Q: What surface does the binder cover? The target is a sucrase ferredoxin from Pseudonocardia: MEADATPRCAQESLRGVELDMARAEPVLFVCGHGGRDRCCVIEGRPLAAELAGSGVDVWECSHLGGHRFAPTALVLPSGYAYGRLDVSATLTAFDAARAGEMELGRCRGRTTWPGPGQVAELVVRATVGIWAVGALTVDVGDPKTPRVRHVDGRTWQVGLHRGALAGPRPSDCGGEPEPVSPLIAGPVEQVT

The starting design is a 63-residue minibinder: MITINFKFENGILEVVLPDLREAKEVTLIFEGMTEKEAKRIARAFKIAYPETEIKVYIDGVEQ

Structure prediction before any mutation:
Amino acid sequence: MEADATPRCAQESLRGVELDMARAEPVLFVCGHGGRDRCCVIEGRPLAAELAGSGVDVWECSHLGGHRFAPTALVLPSGYAYGRLDVSATLTAFDAARAGEMELGRCRGRTTWPGPGQVAELVVRATVGIWAVGALTVDVGDPKTPRVRHVDGRTWQVGLHRGALAGPRPSDCGGEPEPVSPLIAGPVEQVT
Amino acid sequence: MITINFKFENGILEVVLPDLREAKEVTLIFEGMTEKEAKRIARAFKIAYPETEIKVYIDGVEQ
């Protein structure tokens, strides 16, 4: 450990989290479930096969959720989920993960937080330009106004509401349509 | 306690990934893959959930 006059706790927390994510070799789970989730089988299996020769540590798996967004993937250890993937988007997300970062494109959120927290985190990342995985944490508290915290002490509050009920959409590939009421973010407000 | 079963068979990893946000203890059970493969996945989980106590079994043998 380098000698350092600054508080070790604060520096170590920021560097430790980012360095751990950068050093962790990412593992990719791609949904290839059959049967009721045929979109994952149709979309996910060709994607997994194309990725197998690319040096990506990919596992075709049976259940990830979010099948209407197939092909879907989960990246560990960061915990980010992605949907509507093709080879290029998957490689971009994987490369970001290897660098200790997340990719915003086609990202559905981090499994670390509940749905409101996932939306809030992504909106802050997009608005402020923060890509390091470990830089942000989320405290949902009131699901209408989650707070997002940066390791440097900045915090933001994000107001959320449900949008108008959209027409029915399939809940999975080939399944019965369901109405969807999307979670919509208002302005991001820095509060510290 | 949460248990996650990773069964690799016929080129497909059978697994259901539950919500681990508040899990204090998780057991990962791996079958049908190499020790090296299982340990890589287990390490990813240990890093992802650093405050969670994680036990690992590979083909029935505790690690």

A: It covers a largely hydrophobic patch of strands and loops. Target Phe29 and Trp59 lie on one side, Leu76 and Pro77 on the other, with Asp57 and the Thr111 to Pro114 loop around them. The binder brings two strands, a helix and several loops. All structures and binding outcomes here are computed, with no affinity measurements behind them. Edits always name binder residues, and the reference is the best design so far.

Q: The edits p.Phe8Lys + p.Leu13Ile + p.Ala48Gln + p.Tyr49His would impair recognition of the target. True?

A: True, predicted recognition is greatly impaired, and no reliable pose emerges. In the reference, binder Phe8 and Leu13 both rest on target Trp59, and Ala48 on target Pro77. Putting charged or polar groups against these rings is plausibly costly, but the four edits cannot be separated.

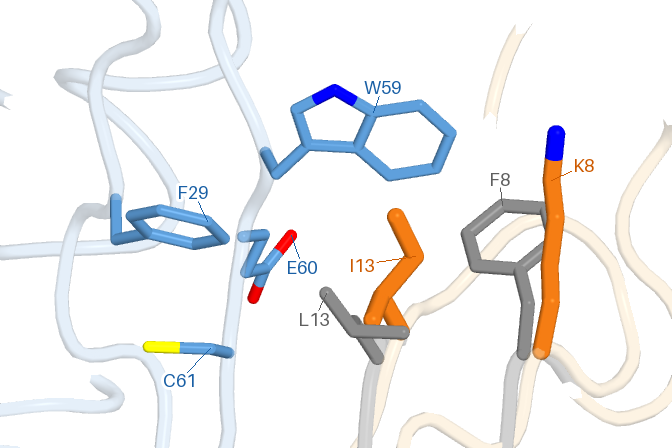
p.Leu13Ile and p.Phe8Lys, overlaid on the reference pose near target Phe29, Trp59 and Cys61, with old side chains gray, new ones orange and target residues blue. Here and below, any dashes link polar atoms that lie close in one sampled model; the text counts only contacts that most of the models share.

Q: Imagine a binder differing from the reference only by p.Ala44Glu + p.Phe45Tyr. How would its affinity compare?

A: Much lower predicted affinity, with no dependable placement. Both helix positions normally sit against target Leu76, and binder Ala44 also meets target Pro77. A carboxylate and a hydroxyl would probably give up water there without finding partners.

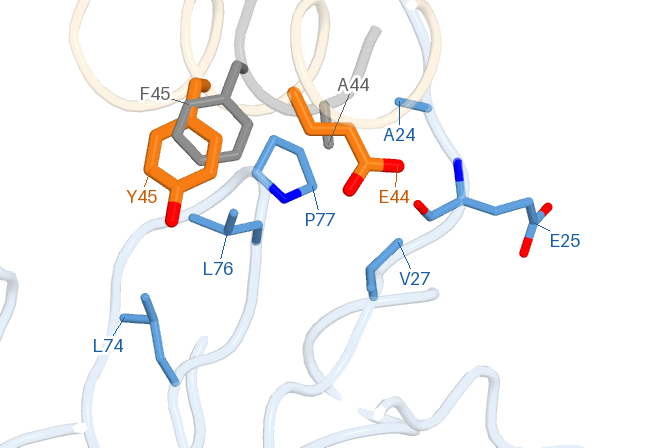
p.Ala44Glu and p.Phe45Tyr beside target Val27, Leu74, Leu76 and Pro77.

Q: Tag p.Gly11His + p.Leu13Tyr + p.Arg21Glu + p.Arg40His as better, worse or tie.

A: Far worse in the prediction, which cannot settle on a complex. The edits remove binder Arg40's salt bridge to target Asp57, reverse the charge lying against target Trp113, and enlarge binder Leu13, which fits among target Phe29, Trp59 and Cys61. Any of these could matter.

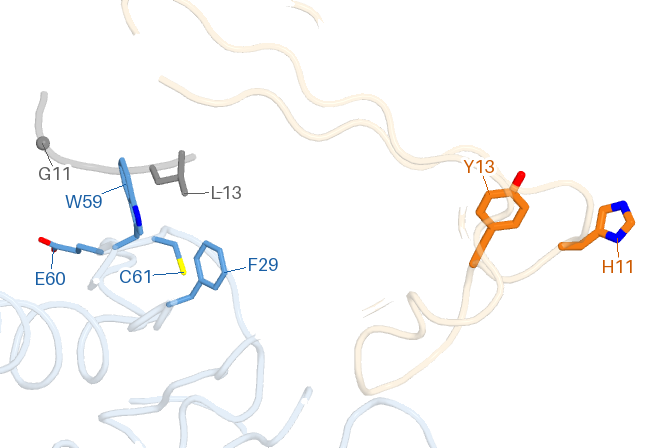
p.Leu13Tyr and p.Gly11His, overlaid on the reference pose near target Phe29, Trp59 and Glu60.

Q: The edit p.Ala44Tyr would impair recognition. True?

A: True, predicted recognition is impaired. The tyrosine keeps contact with target Leu76 and Pro77, reaches Ala24, Glu25 and Val27, and hydrogen-bonds to the Glu25 backbone. Yet binder Leu13 loses its backbone bond with target Ser62 and its contact with Cys61, while binder Arg21 leaves target Thr112. The large ring may shift the binder, so added contacts need not mean a better fit.

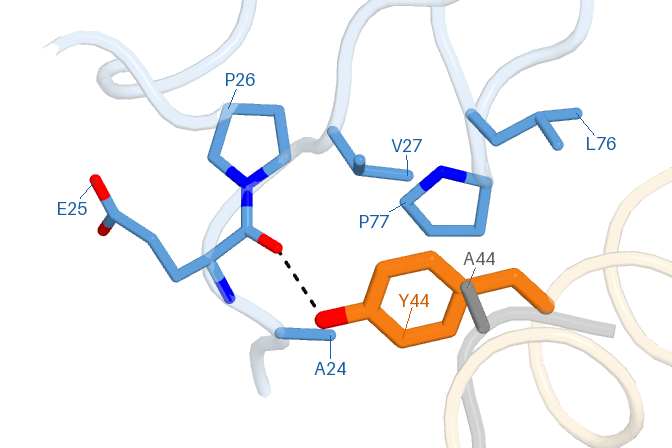
p.Ala44Tyr among target Ala24, Glu25, Val27, Leu76 and Pro77.

Q: How would affinity compare with p.Ile12Glu + p.Arg21Leu + p.Ile41Ser + p.Ala48Val?

A: Predicted affinity is much lower, and the binding arrangement is uncertain. Binder Ile41 normally covers target Phe29 and Trp59, which a small, polar serine is unlikely to do. Binder Arg21 is also taken from the target's Thr112 to Pro114 stretch, so the blame cannot be assigned.

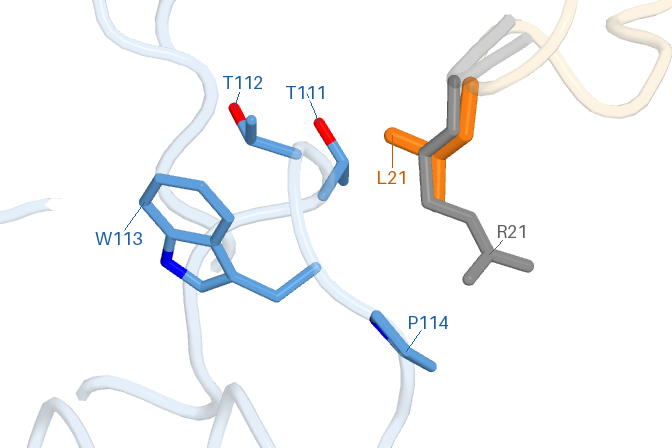
p.Arg21Leu, overlaid on the reference pose beside target Thr112, Trp113 and Pro114.

Q: Better, worse or tie for p.Phe8Ile + p.Glu14Asp + p.Arg40Ser + p.Phe45Leu?

A: Worse, as predicted. Binder Ile8 only grazes target Trp59, and Ser40 offers target Asp57 a hydrogen bond in place of a salt bridge. Binder Leu45 still meets target Leu76, and Asp14 gains a hydrogen bond to target Ser62. The lost aromatic contact and charge pairing may outweigh that gain.

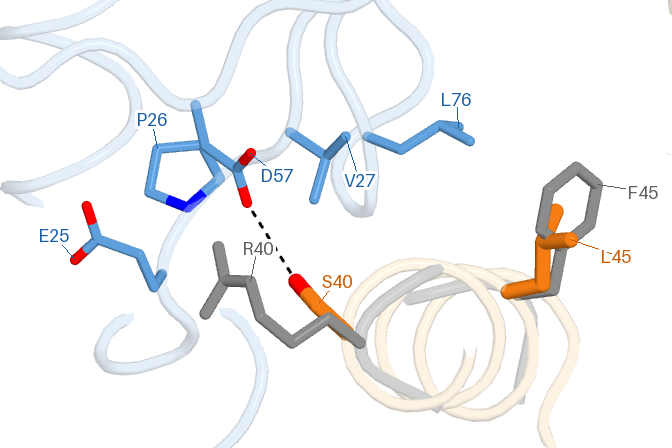
p.Arg40Ser and p.Phe45Leu with target Glu25, Asp57 and Leu76.

Q: The edits p.Ile12Leu + p.Leu13Ala + p.Arg40Ala + p.Ile47Val would impair recognition. True?

A: True, severely so in the prediction, which yields no trustworthy pose. Three contacting side chains shrink: binder Leu13 at target Phe29 and Trp59, Arg40 at target Asp57, and Ile47 at target Met21 and Pro77. That probably leaves gaps as well as removing the salt bridge.

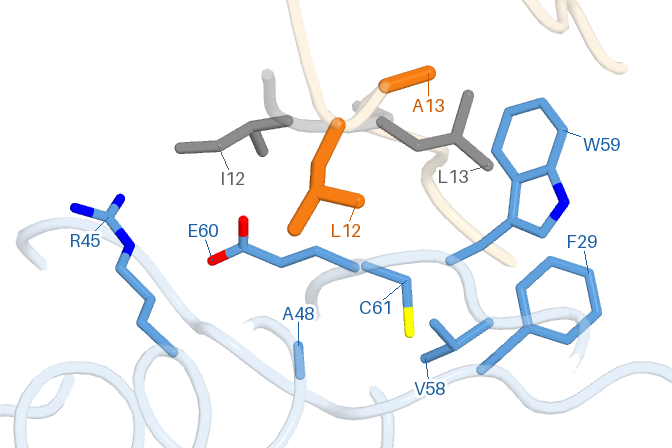
p.Leu13Ala and p.Ile12Leu near target Phe29, Trp59, Glu60 and Cys61.

Q: Imagine the reference with p.Val15Phe + p.Leu17Phe + p.Glu37Ala + p.Ala48Leu. How would affinity compare?

A: Higher predicted affinity, and this becomes the reference. Binder Phe15 adds packing against target Phe29 and Cys61. Binder Phe17 settles on target Leu74 and Thr111, where leucine hardly reached the surface. Binder Leu48 extends from target Pro77 to Gly79 and Thr112, while Ala37 still touches target Trp59. Fuller hydrophobic coverage is a likely explanation, though no edit earns individual credit.

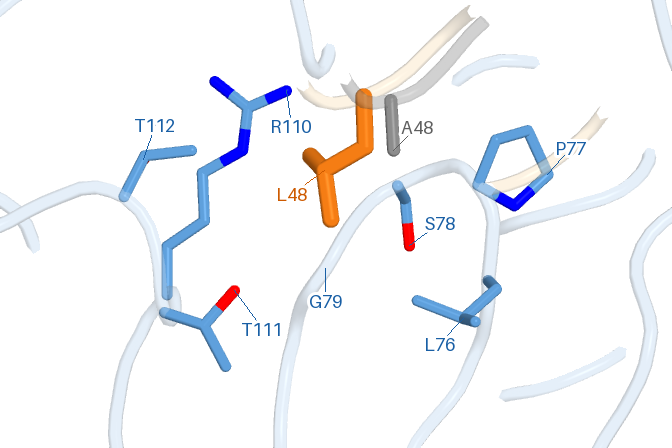
p.Ala48Leu beside target Pro77, Gly79 and Thr112.

Q: Which tag fits p.Phe15His + p.Arg21Val: better, worse or tie?

A: Far worse by prediction, with no clear docking position. Histidine brings polar nitrogens to where binder Phe15 meets target Phe29 and Cys61. Valine lacks both the reach and the charge of the arginine lying along target Trp113. Either change might be responsible.

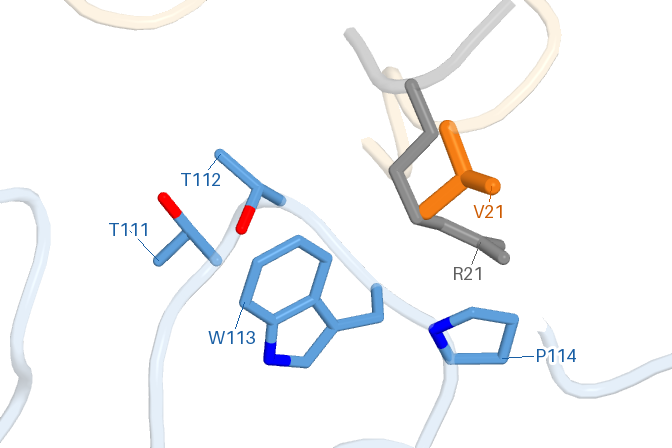
p.Arg21Val next to target Thr112, Trp113 and Pro114.

Q: The edits p.Gly11Pro + p.Leu48Met would impair recognition. True?

A: True, predicted recognition falls sharply and the pose is unresolved. Binder Gly11 only brushes target Glu60, but proline could distort the loop leading into the strand that pairs with the target. Methionine may also fit target Pro77 and Thr112 less snugly than leucine.

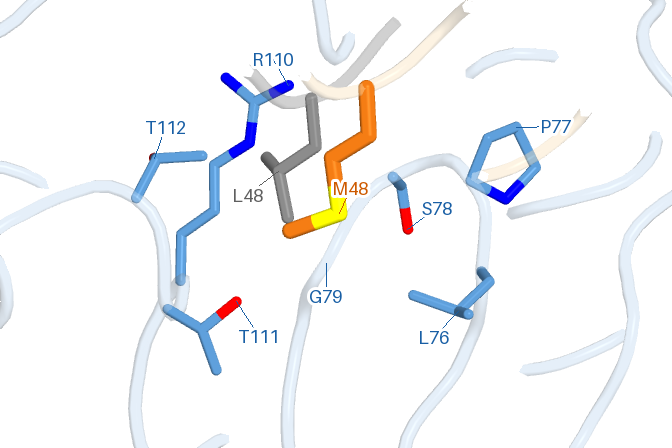
p.Leu48Met near target Pro77, Gly79 and Thr112.

Q: How would affinity compare with p.Leu13Tyr + p.Phe15Ile + p.Arg40Gly + p.Phe45Ile?

A: Much lower predicted affinity. Binder Tyr13 keeps target Trp59 but loses Phe29 and the backbone bond with Ser62. Binder Gly40 gives up the salt bridge to target Asp57, and Ile45 scarcely reaches target Leu76. Binder Ile15 retains phenylalanine's contacts, so the other three edits look more suspect.

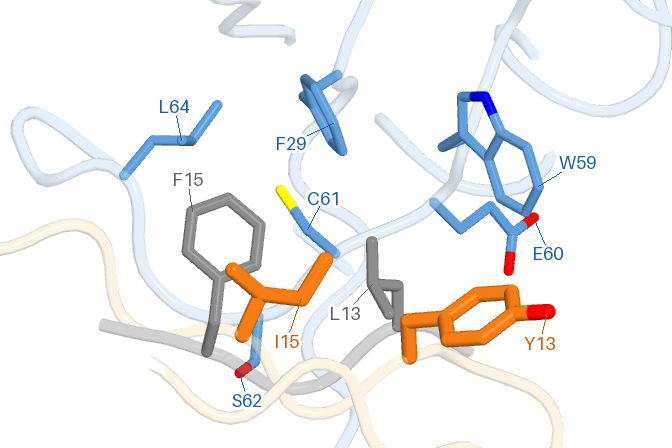
p.Leu13Tyr and p.Phe15Ile with target Phe29, Trp59, Cys61 and Ser62.

Q: Tag p.Met33Trp + p.Leu48Tyr as better, worse or tie.

A: Far worse, according to a prediction that finds no convincing complex. Binder Met33 lies against target Trp59, and Leu48 against target Pro77, Gly79 and Thr112. Bulky, rigid rings may crowd either spot.

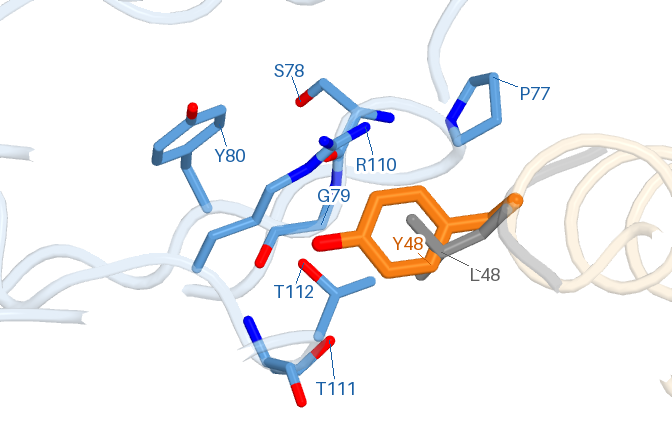
p.Leu48Tyr, overlaid on the reference pose near target Pro77, Gly79 and Thr112.

Q: The edits p.Arg40Phe + p.Leu48Phe would impair recognition. True?

A: True, predicted recognition is heavily impaired. Binder Phe48 touches more of the target, adding Leu76, Ser78 and Arg110, but neighboring binder Tyr49 loses its hydrogen bond to target Thr111. Binder Phe40 rests on target Glu25 and Val27, giving up the Asp57 salt bridge and hydrogen bonds to the Glu25 and Pro26 backbone. The extra packing apparently cannot replace those polar links.

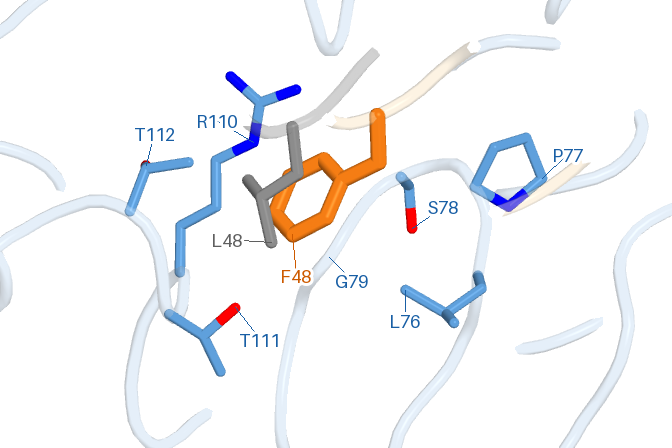
p.Leu48Phe among target Leu76, Pro77, Ser78, Arg110 and Thr112.

Q: Imagine only p.Leu13Gly + p.Leu48Gln changed. How would affinity compare?

A: Predicted affinity is much lower, with no firm pose. Glycine removes the side chain covering target Phe29 and Trp59 and may loosen the binder strand bonded to target Glu60 and Ser62. Glutamine puts a polar amide against target Pro77. Both sides of the hydrophobic patch probably suffer.

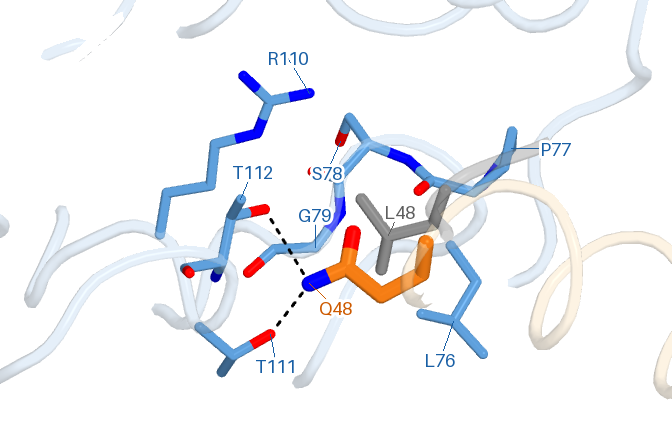
p.Leu48Gln beside target Pro77, Gly79 and Thr112.

Q: Better, worse or tie for p.Glu14Asp + p.Phe15Val?

A: Better in the prediction, and both edits carry forward. Binder Asp14 hydrogen-bonds to target Ser62, which the longer glutamate only skimmed. Restoring binder Val15 gives up packing on target Phe29 and Cys61 but keeps the backbone bond to Ser62. Binder Phe17 now meets target Phe29 and Leu64 while leaving Thr111, and binder Leu13 regains target Cys61. The smaller residue may let its neighbors settle, though the two edits are not separated.

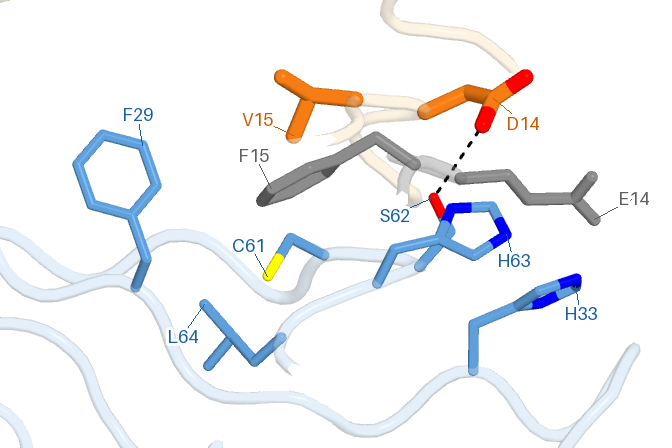
p.Phe15Val and p.Glu14Asp with target Phe29, Cys61, Ser62 and Leu64.

Q: The edits p.Arg43Thr + p.Tyr49Thr + p.Pro50Met + p.Gln63Met would impair recognition. True?

A: True, predicted recognition is far poorer. Binder Tyr49 hydrogen-bonds to target Thr111 and leans on Thr112, and threonine does neither. Binder Arg43 loses only a glancing contact with target Val17, and binder positions 50 and 63 make no lasting contact either way. Losing the tyrosine is the clearest suspect, although effects on the fold are possible.

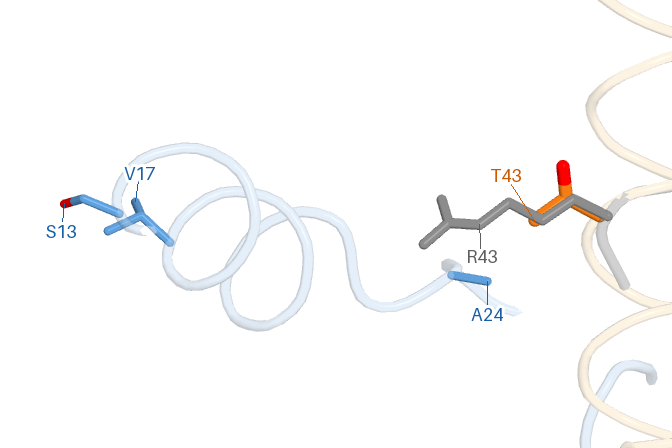
p.Arg43Thr near target Ser13, Val17 and Ala24.

Q: How would affinity compare if p.Ala37Glu were the only difference?

A: Higher predicted affinity, so the restored glutamate enters the reference. Both residues touch target Trp59 from the binder's helix. Elsewhere, binder Val15 gains target Cys61, and binder Arg40 loses a hydrogen bond to the target's Glu25 backbone. The longer side chain might cover the tryptophan better, but the contacts do not clearly explain the gain.

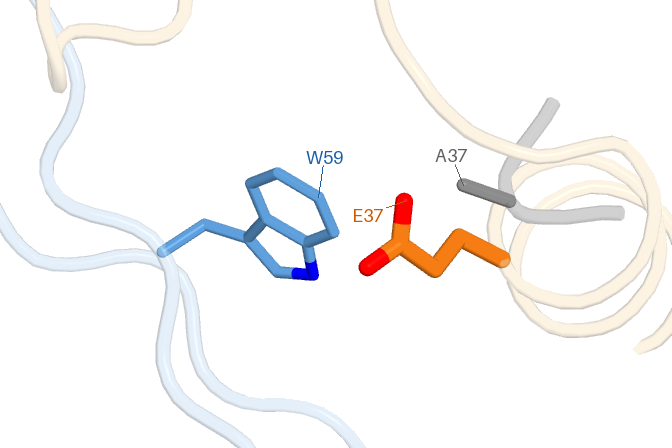
p.Ala37Glu against target Trp59.

Q: Which tag fits p.Ile4Val: better, worse or tie?

A: A predicted tie, so the reference stays. Neither side chain, on the binder's first strand, makes sustained contact with the target. Binder Arg40 regains its bond to the target's Glu25 backbone without evident benefit.

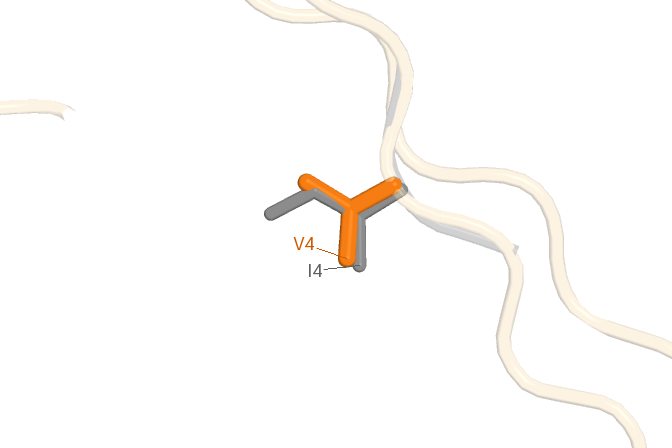
p.Ile4Val, with no target residue close enough to draw.

Q: Which design is best overall?

A: The one carrying p.Glu14Asp + p.Leu17Phe + p.Ala48Leu relative to the start. It is predicted to be far better than the starting design, with a confidently modelled interface: MITINFKFENGILDVVFPDLREAKEVTLIFEGMTEKEAKRIARAFKILYPETEIKVYIDGVEQ

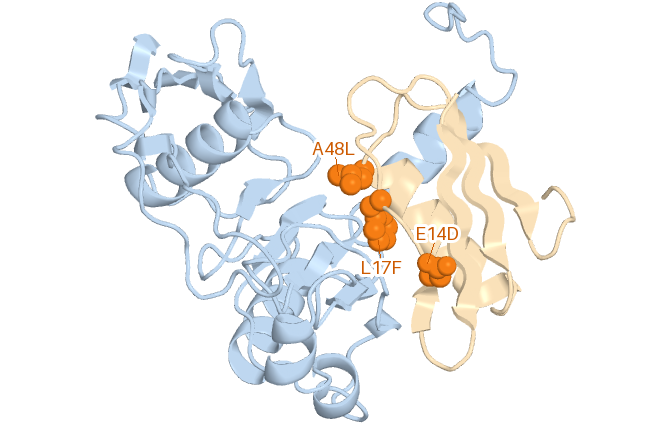
The final complex, with the target pale blue, the binder pale orange and side chains that differ from the start as orange spheres.

Q: What does this target want from a binder?

A: The predictions favor hydrophobic side chains sized to fit, edged by polar links. Binder Phe8, Leu13, Met33 and Glu37 cover target Trp59, while Leu13, Phe17 and Ile41 cover target Phe29. Binder Leu13 also pairs through its backbone with target Glu60 and Ser62, and Val15 suffices nearby. Along the binder's helix, small Ala44, aromatic Phe45 and aliphatic Ile47 and Leu48 cover target Leu76 and Pro77.

Around that core, the predictions favor binder Asp14 bonding to target Ser62, Arg40 pairing with target Asp57, Tyr49 bonding to target Thr111, and Arg21 lying along target Trp113.

They argue against polar replacements on the hydrophobic patch, large rings at binder positions 44 and 48, and replacing binder Leu13, Arg21, Arg40 or Tyr49. Only the cost of Tyr44 and the benefit of Glu37 are isolated by single edits; the other preferences are inferred from contacts and combined changes.